Nanobody mutations at the interface with a CPS-53 (KpLE1) prophage protein

The target is a CPS-53 (KpLE1) prophage protein, or possibly one domain of it. The site spans a helix-and-loop stretch near its N-terminus, a patch of strands, and a leucine-rich segment toward its C-terminus.

Target sequence: MASERSTDVQAFIGELDGGVFETKIGAVLSEVASGVMNTKTKGKVSLNLEIEPFDENRVKIKHKLSYVRPTNRGKISEEDTTETPMYVNRGGRLTILQEDQGQLLTLAGEPDGKLRAAGR

The binder is a 119-residue nanobody (VHH), starting from: QVQLQESGGGLVQPGGSLRLSCAASGFTFSRSFMSWVRQAPGEGREWVSTINITRDTTYYADSVKGRFTIARDNVKNTLYLLMDSLKSDDTAVYYCARLDIWRNKFDYWGQGTQVTVSS

Co-folded model of the target and the binder:
């Protein structure tokens, strides 16, 4: 019996909001760490993921990045929430595109035909 | 305007290699999922390969795995398909297409480039 692999966390995080979420995490971690060293006061970085149904074989990942950065005058707190659709594959494995080729094969077989000039 | 323009097709012998290019403009290429789709004479379109925006994650149809490599250059806004060990079954017009993951459809297509594999 083949075992199902769980979600690849590195790929999952990197695909949220087209890579923007991961980039923001990196920037926020550095900014908070610098604030901590400059003030000798603790900071906090929080990641929150909510998983909601989206369609027949996908969920919507609502992902929030929040932080508390110490400053010389006190602290700065911010949060940011975005959403990303994800496929739920065999075993619950989350991926940005369906692991089997059914979705992509279906879409390719029924293309909309022609390029559109951007008119809007 | 969104524009996709393929090039690099041609006539090649079985077992040969080709590199296709797709020049992209009018959208943020580096944040877009990009695909190659082909259409053989008298047949419907067949998905070939897709590349993710991050970590160069790539996806291939079973018929081309191990022979084709999709790649992107986000500085030049160019998508590539490196085709090795070509077979007569690979003869087709190859299209560059952009995938809209929210709407689950290919929303823009190039004009295609002809690849012919013949002895």
């Amino acid at each position: 019996m083949a075992s199902e692999r769980s979600t690849d966390v590195q790929a999952f995080i990197g695909e949220l909001d087209g890579g923007v979420f991961e980039t923001k995490i990196g920037a926020v971690l550095s900014e908070v760490a610098s604030g901590v060293m400059n003030t000798k006061t603790k900071g906090k970085v929080s990641l929150n993921l909510e998983i909601e149904p989206f369609d027949e074989n996908r969920v919507k990942i609502k992902h929030k990045l929040s932080y508390v950065r110490p400053t010389n005058r006190g602290k700065i707190s911010e949060e940011d929430t975005t959403e990303t659709p994800m496929y739920v594959n065999r075993g619950g494995r989350l991926t940005i595109l369906q692991e089997d080729q059914g979705q992509l094969l279906t879409l390719a077989g029924e293309p909309d035909g022609k390029l559109r000039a951007a008119g809007r | 305007q969104v524009q996709l323009q393929e090039s690099g097709g041609g006539l090649v012998q079985p077992g040969g290699s080709l590199r296709l290019s797709c020049a992209a403009s009018g959208f943020t290429f580096s944040r877009s999922f990009m695909s190659w789709v082909r259409q053989a004479p008298g047949e419907g379109r067949e998905w070939v390969s897709t590349i993710n925006i991050t970590r160069d994650t790539t996806y291939y149809a079973d018929s081309v795995k191990g022979r084709f490599t999709i790649a992107r250059d986000n500085v030049k806004n160019t998508l590539y398909l490196l085709m090795d060990s070509l077979k007569s079954d690979d003869t087709a017009v190859y299209y560059c297409a952009r995938l809209d993951i929210w709407r689950n459809k290919f929303d823009y297509w190039g004009q295609g480039t002809q690849v012919t594999v013949s002895s």

Numbering is sequential along each chain, with no antibody scheme. At the start, nanobody CDR2 faces target E15, G18 and E22, while CDR1 touches target I96 and L97. CDR3 reaches the strands and shares the C-terminal segment with the framework.

All structures and mutation effects here come from computational prediction, not measurement. Each variant is made from the parent sequence, meaning the best design so far, and replaces it only if it ranks higher.

1. T50->S + R55->L + N104->D. In the parent sequence, T50 rests on target L97, R55 forms a salt bridge with target E22, and N104 hydrogen-bonds to target Y87. Predicted affinity falls sharply. No reliable pose emerges; losing the charge pair may matter, but the three effects cannot be separated.

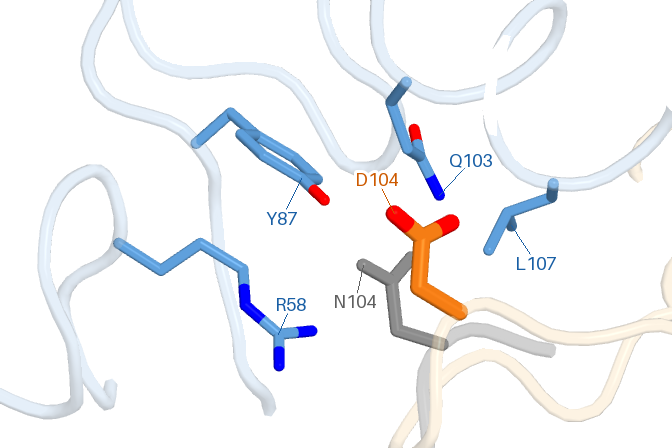
N104->D laid onto the parent's pose near target R58, Y87 and L107, with the old side chain gray, the new one orange and target residues blue. Dashes in these pictures mark polar contacts in a single prediction; the text counts only contacts that most of the models share.

2. R31->Y + Y59->L + K105->G. Y59 in CDR2 lies against target L97, whereas R31 only grazes target D17, G18 and V20, and K105 brushes target L107 and D112. This variant is less likely to bind, by the model. Its placement is uncertain, though Y59 has the firmest contact to lose.

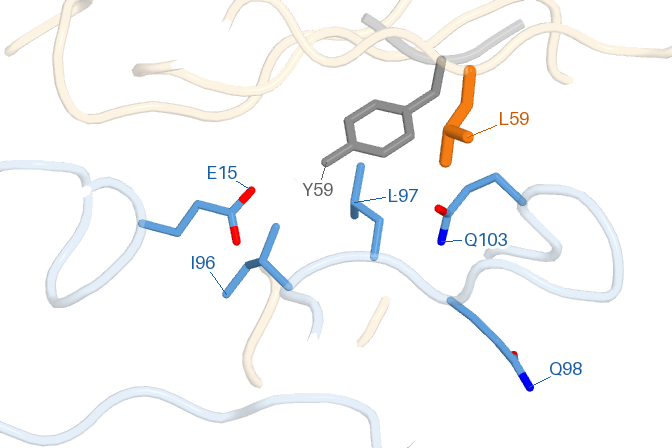
Y59->L beside target E15, I96 and L97.

3. N104->G. This removes the CDR3 side chain that hydrogen-bonds to target Y87. Predicted affinity is essentially unchanged. Glycine only skims target R58, Y87 and L104; elsewhere, Y59 gains packing on target E15 and W109 leaves target P111. The hydrogen bond appears dispensable.

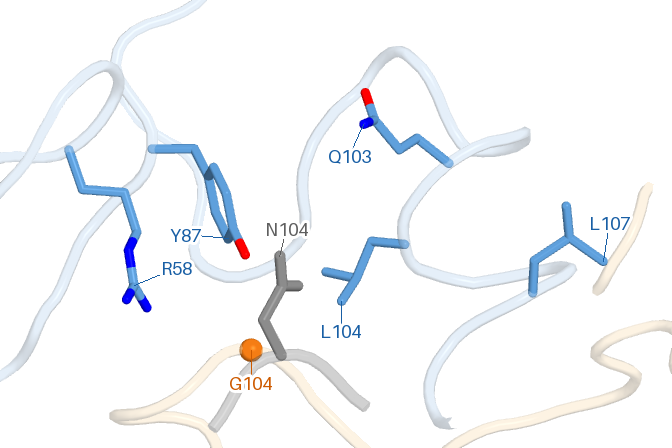
N104->G near target R58, Y87 and L104.

4. F106->S. The CDR3 phenylalanine sits against target L107 and A108. The mutation is predicted to diminish binding. There is no dependable pose, but a small polar serine probably covers this hydrophobic helix poorly.

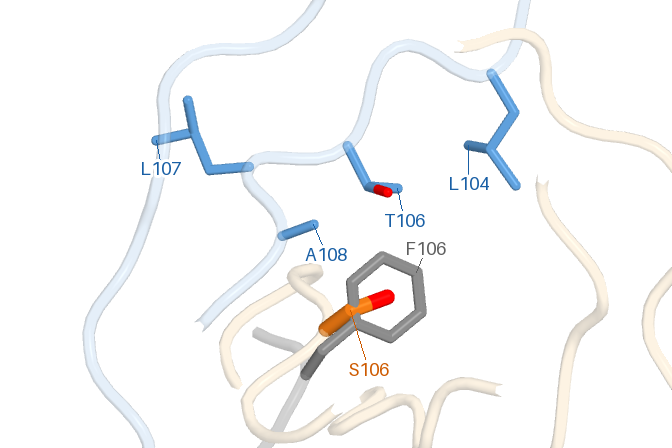
F106->S next to target L104, L107 and A108.

5. T54->I. This CDR2 threonine lightly touches target G14, E15, G18 and G19. The result is a large predicted loss. The complex cannot be placed confidently, and such light contacts do not explain the drop. Possibly a larger, nonpolar side chain fits badly so near the target backbone.

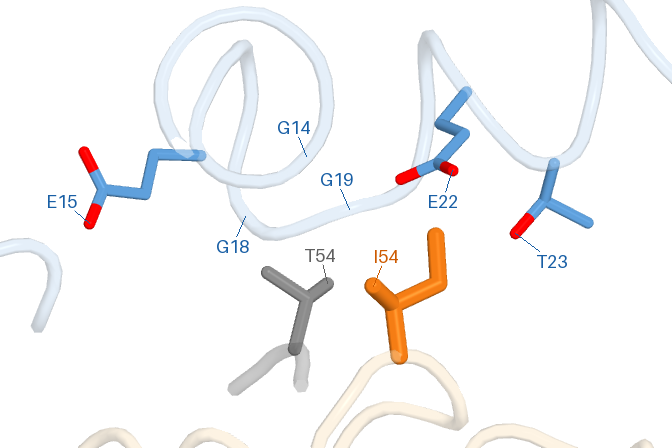
T54->I by target G14, E15, G18 and G19.

6. R31->K + N52->Y + L99->Q. N52 hydrogen-bonds to target E15, R31 skirts target D17, G18 and V20, and L99 grazes target L97, L104 and L107. Predicted affinity falls. Without a trustworthy pose, crowding by the tyrosine is just one candidate explanation.

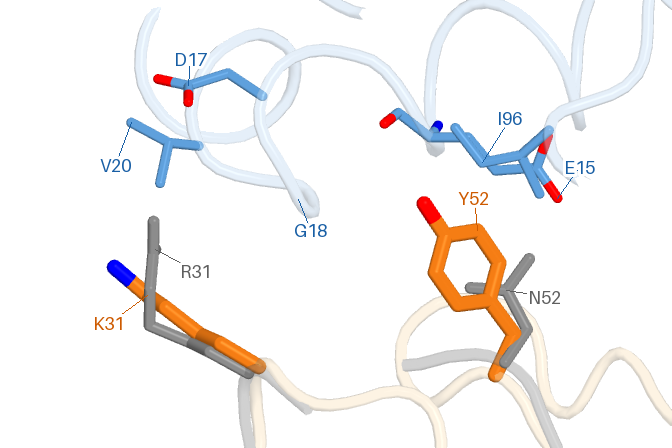
N52->Y + R31->K laid onto the parent's pose near target E15, D17, G18 and V20.

7. R31->M. The CDR1 arginine has only glancing contact with target D17, G18 and V20. By the model, binding is about as likely as before. Methionine brushes target V20, and the pose shifts, releasing Y108 from target R116 and W109 from target P111. The charge at position 31 seems unnecessary here.

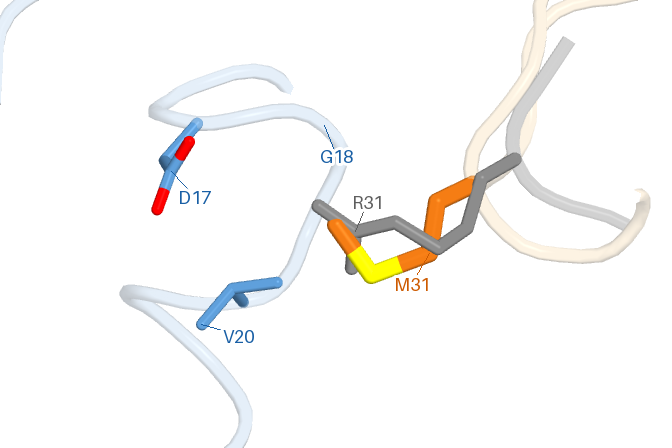
R31->M near target D17, G18 and V20.

8. D56->R + T57->M + N104->A. D56 has no stable partner, T57 just reaches target E15, and N104 hydrogen-bonds to target Y87. Predicted affinity rises, and all three mutations enter the parent sequence. R56 forms a salt bridge with target E22, M57 lies on target A11 and E15, and A104 keeps only faint contacts. The shifted pose gives up packing on target P111 and R116. A positive charge and a longer side chain plausibly suit this acidic helical surface, although no mutation is isolated.

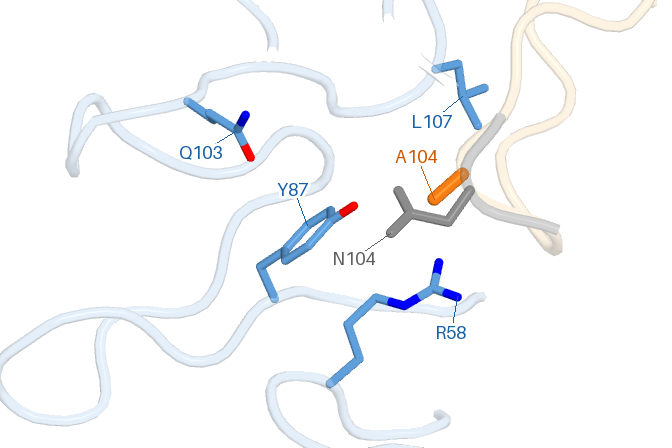
N104->A near target R58, Y87 and L107.

9. F33->Y + T50->L + Y59->P. F33 now contacts target G18 and I96, and T50 meets target L97. Y59 hydrogen-bonds to target E15 and covers target I96 and L97. Predicted affinity holds level, so the parent sequence stays. In a shifted pose, Y33 hydrogen-bonds to target E15, L50 has no steady contact, and P59 scarcely reaches target L97. Gains and losses may cancel.

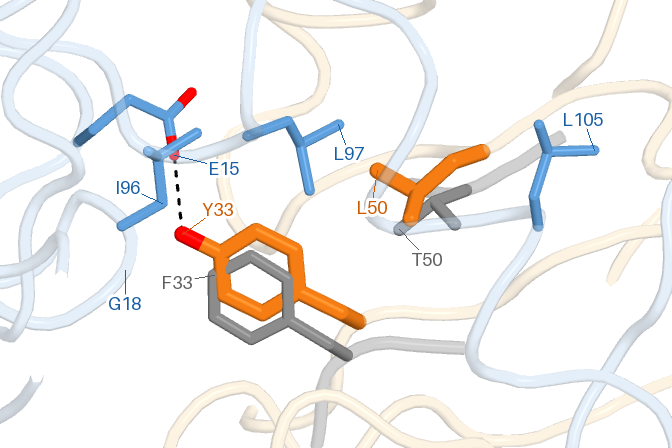
F33->Y + T50->L with target E15, G18, I96 and L97.

10. W102->N. The CDR3 tryptophan spreads across target F54, K60, E83, T84 and P85, with a backbone hydrogen bond to target R58. A predicted loss follows. The backbone bond survives a shift in pose, and I101 picks up target I96, but the packing at position 102 disappears. Asparagine is presumably too small to cover these strands.

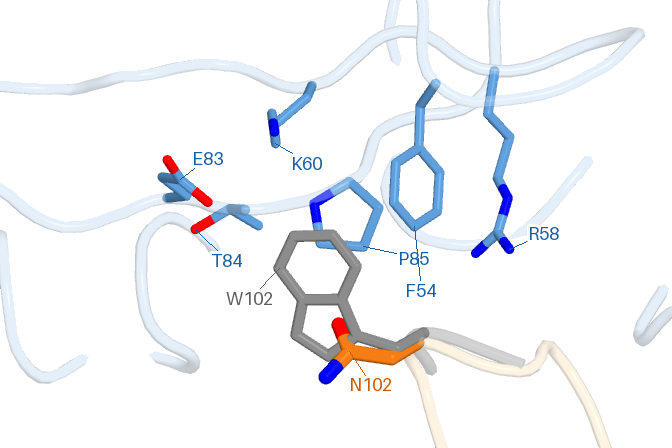
W102->N against target F54, R58, K60 and P85.

11. F33->Y. The CDR1 ring touching target G18 and I96 now changes alone. The mutation is predicted to boost binding and is carried forward. Tyrosine keeps both contacts and adds packing and a hydrogen bond to target E15. As the pose adjusts, N52 and I53 bond to the backbone of target G14 and G18, respectively. The hydroxyl likely supplies a polar partner without sacrificing the ring, which suggests that the accompanying mutations mask its benefit in variant 9.

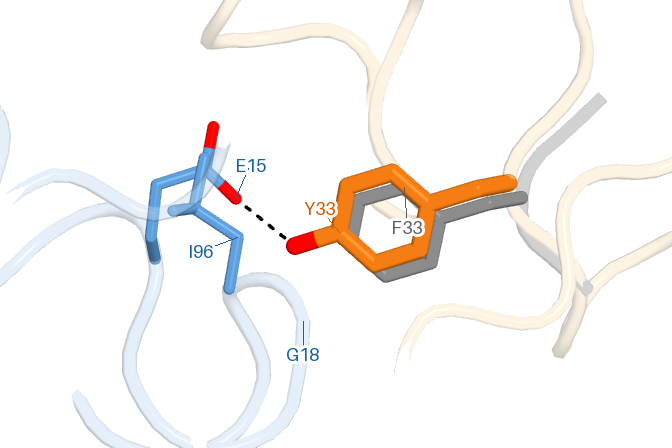
F33->Y among target E15, G18 and I96.

12. N52->R. The asparagine nestles against target E15, hydrogen-bonding to it and to the backbone of target G14. Binding becomes far less likely, by the model. Arginine keeps the bond to target G14 but loses the one to E15. The pose moves, breaking the I53 backbone bond and removing some Y33 and T50 packing. A long side chain probably pushes its neighbors out of register.

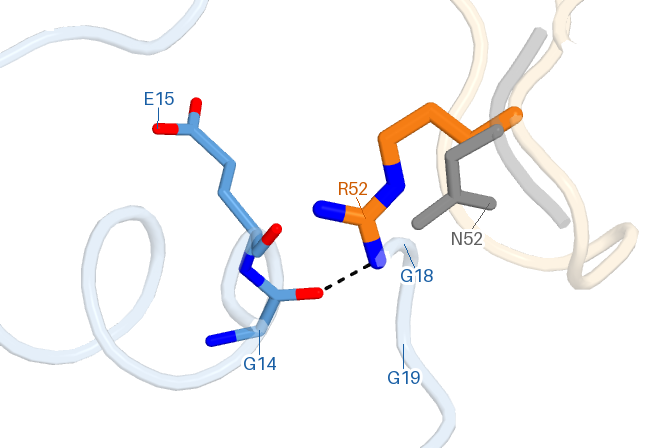
N52->R beside target G14, E15 and G18.

13. Y33->R + K105->V + F106->R. Y33 engages target E15, G18 and I96, K105 brushes target L107, and F106 rests on target A108. Predicted affinity falls steeply. No pose is reliable, but trading two aromatic rings for charges may disrupt separate patches at once.

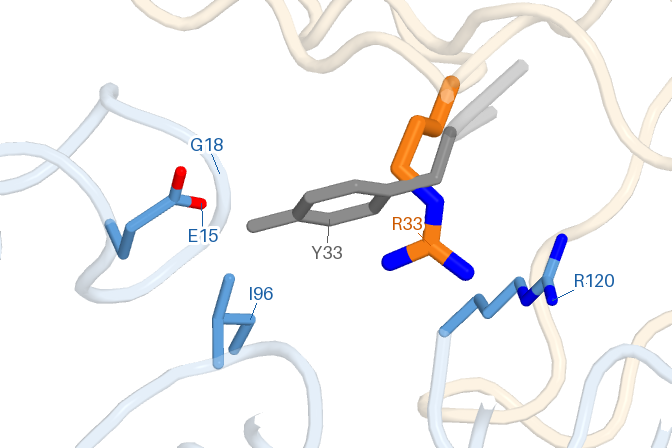
Y33->R with target E15, G18, I96 and R120.

14. Y33->R. Only the tyrosine contacting target E15, G18 and I96 is replaced. This gives a predicted loss, milder than the preceding one. Arginine merely grazes target E15, D17 and G18, while CDR2 contacts rearrange in a shifted pose. No salt bridge forms despite the nearby acids, so ring shape seems more useful here than positive charge.

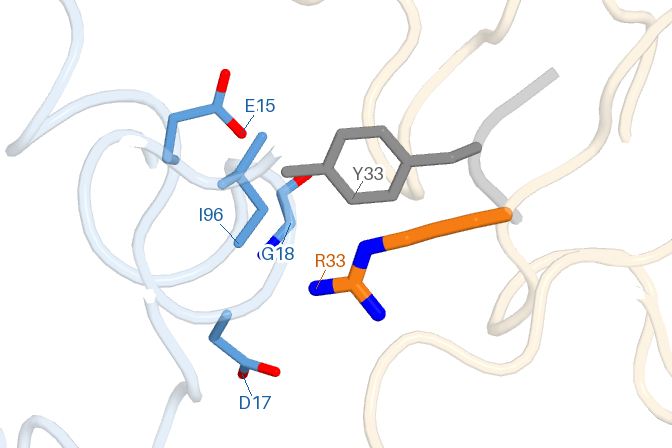
Y33->R near target E15, D17, G18 and I96.

15. F106->Y. The phenylalanine leans on target A108. There is no clear predicted gain or loss. Tyrosine lightly touches target L105; in the framework, V37 gains contact with that leucine and W47 loses target L104. The hydroxyl appears tolerated but unhelpful.

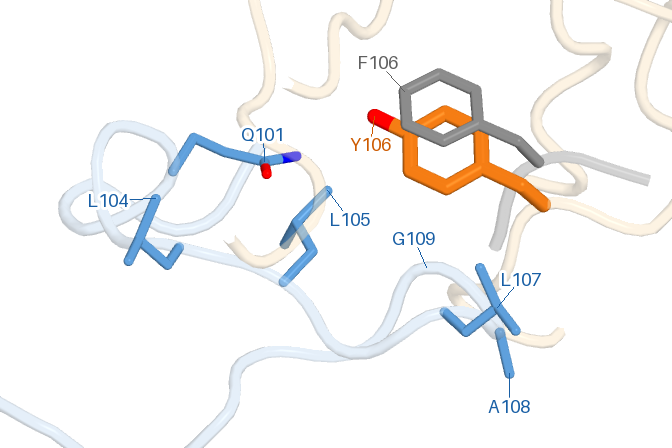
F106->Y by target L104, L105 and A108.

16. F106->W. A larger ring replaces the one on target A108. Predicted affinity again stays about the same, and F106 remains. Tryptophan settles on target L105 as the pose shifts, and W47 leaves target L104. Set against the serine result, this suggests that aromatic bulk matters more than the exact ring.

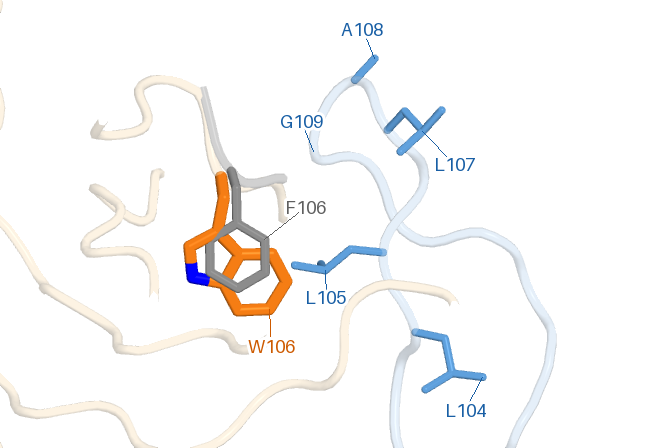
F106->W by target L105, L107 and A108.

17. I53->V + M57->F + Y59->I. I53 pairs backbones with target G18, M57 covers target A11 and E15, and Y59 engages target E15, I96 and L97. Together, the mutations are predicted to diminish binding. In the altered pose, V53 preserves its contacts, F57 lies on target A11 and G14, and I59 retains only target L97. Lost contact with target E15, including the tyrosine's hydrogen bond, is a plausible cause.

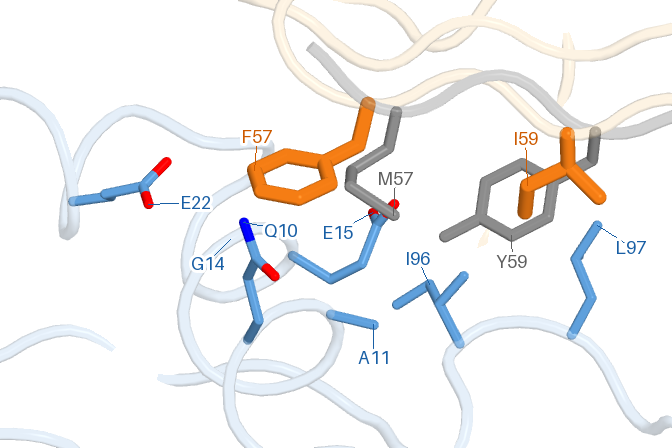
Y59->I + M57->F along target A11, G14, E15 and L97.

18. R55->G. Initially paired with target E22, this arginine has no consistent contact in the current parent sequence. Predicted affinity rises, and the mutation is kept. Glycine makes no steady contact either, but the pose shifts: N52 packs against target G18, T54 against target V20 and M57 against target G14, while N52 loses its hydrogen bond to target E15. The effect looks indirect, perhaps because glycine's flexibility lets CDR2 settle closer.

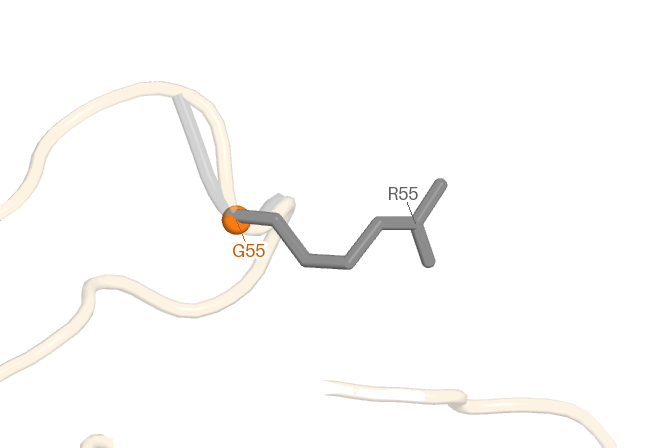
R55->G, with no target residue close enough to draw.

The best design carries F33->Y + R55->G + D56->R + T57->M + N104->A. By the model, it is far more likely to bind than the start, and its interface is predicted with confidence.

Final sequence: QVQLQESGGGLVQPGGSLRLSCAASGFTFSRSYMSWVRQAPGEGREWVSTINITGRMTYYADSVKGRFTIARDNVKNTLYLLMDSLKSDDTAVYYCARLDIWRAKFDYWGQGTQVTVSS

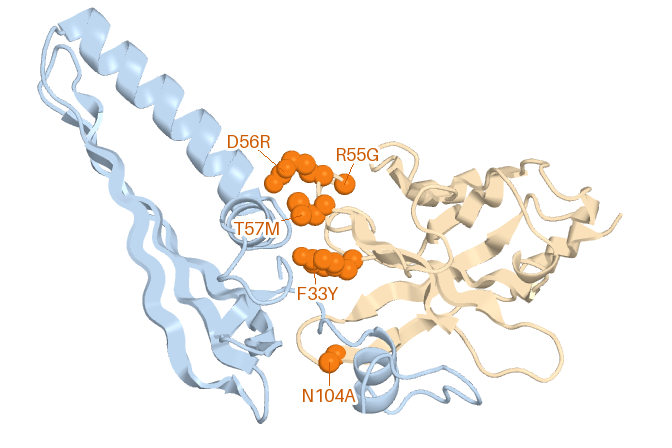
The whole final complex, with the target pale blue, the nanobody pale orange and side chains that differ from the start as orange spheres.

The predictions favor a close fit around target G14, E15 and G18. Tyrosines at nanobody positions 33 and 59 hydrogen-bond to target E15 while covering target I96. Compact, polar N52 and T54 suit a loop that bonds directly to the target backbone, with glycine at 55 apparently easing the fit. R56 pairs with target E22 and M57 lies along the helix, though their predicted benefit is seen only in combination with each other and A104.

Elsewhere, the predictions favor tryptophan at nanobody position 102 across the target strands and an aromatic residue at 106 against the leucine-rich helix, which framework W47 also contacts. Position 31 tolerates methionine, although R31 ends up paired with target D17, and position 104 can be small. The changes to avoid, by the model, are extra bulk at 52 or 54, small polar residues at 102 or 106, and arginine at 33 or 52, however inviting the nearby acids look.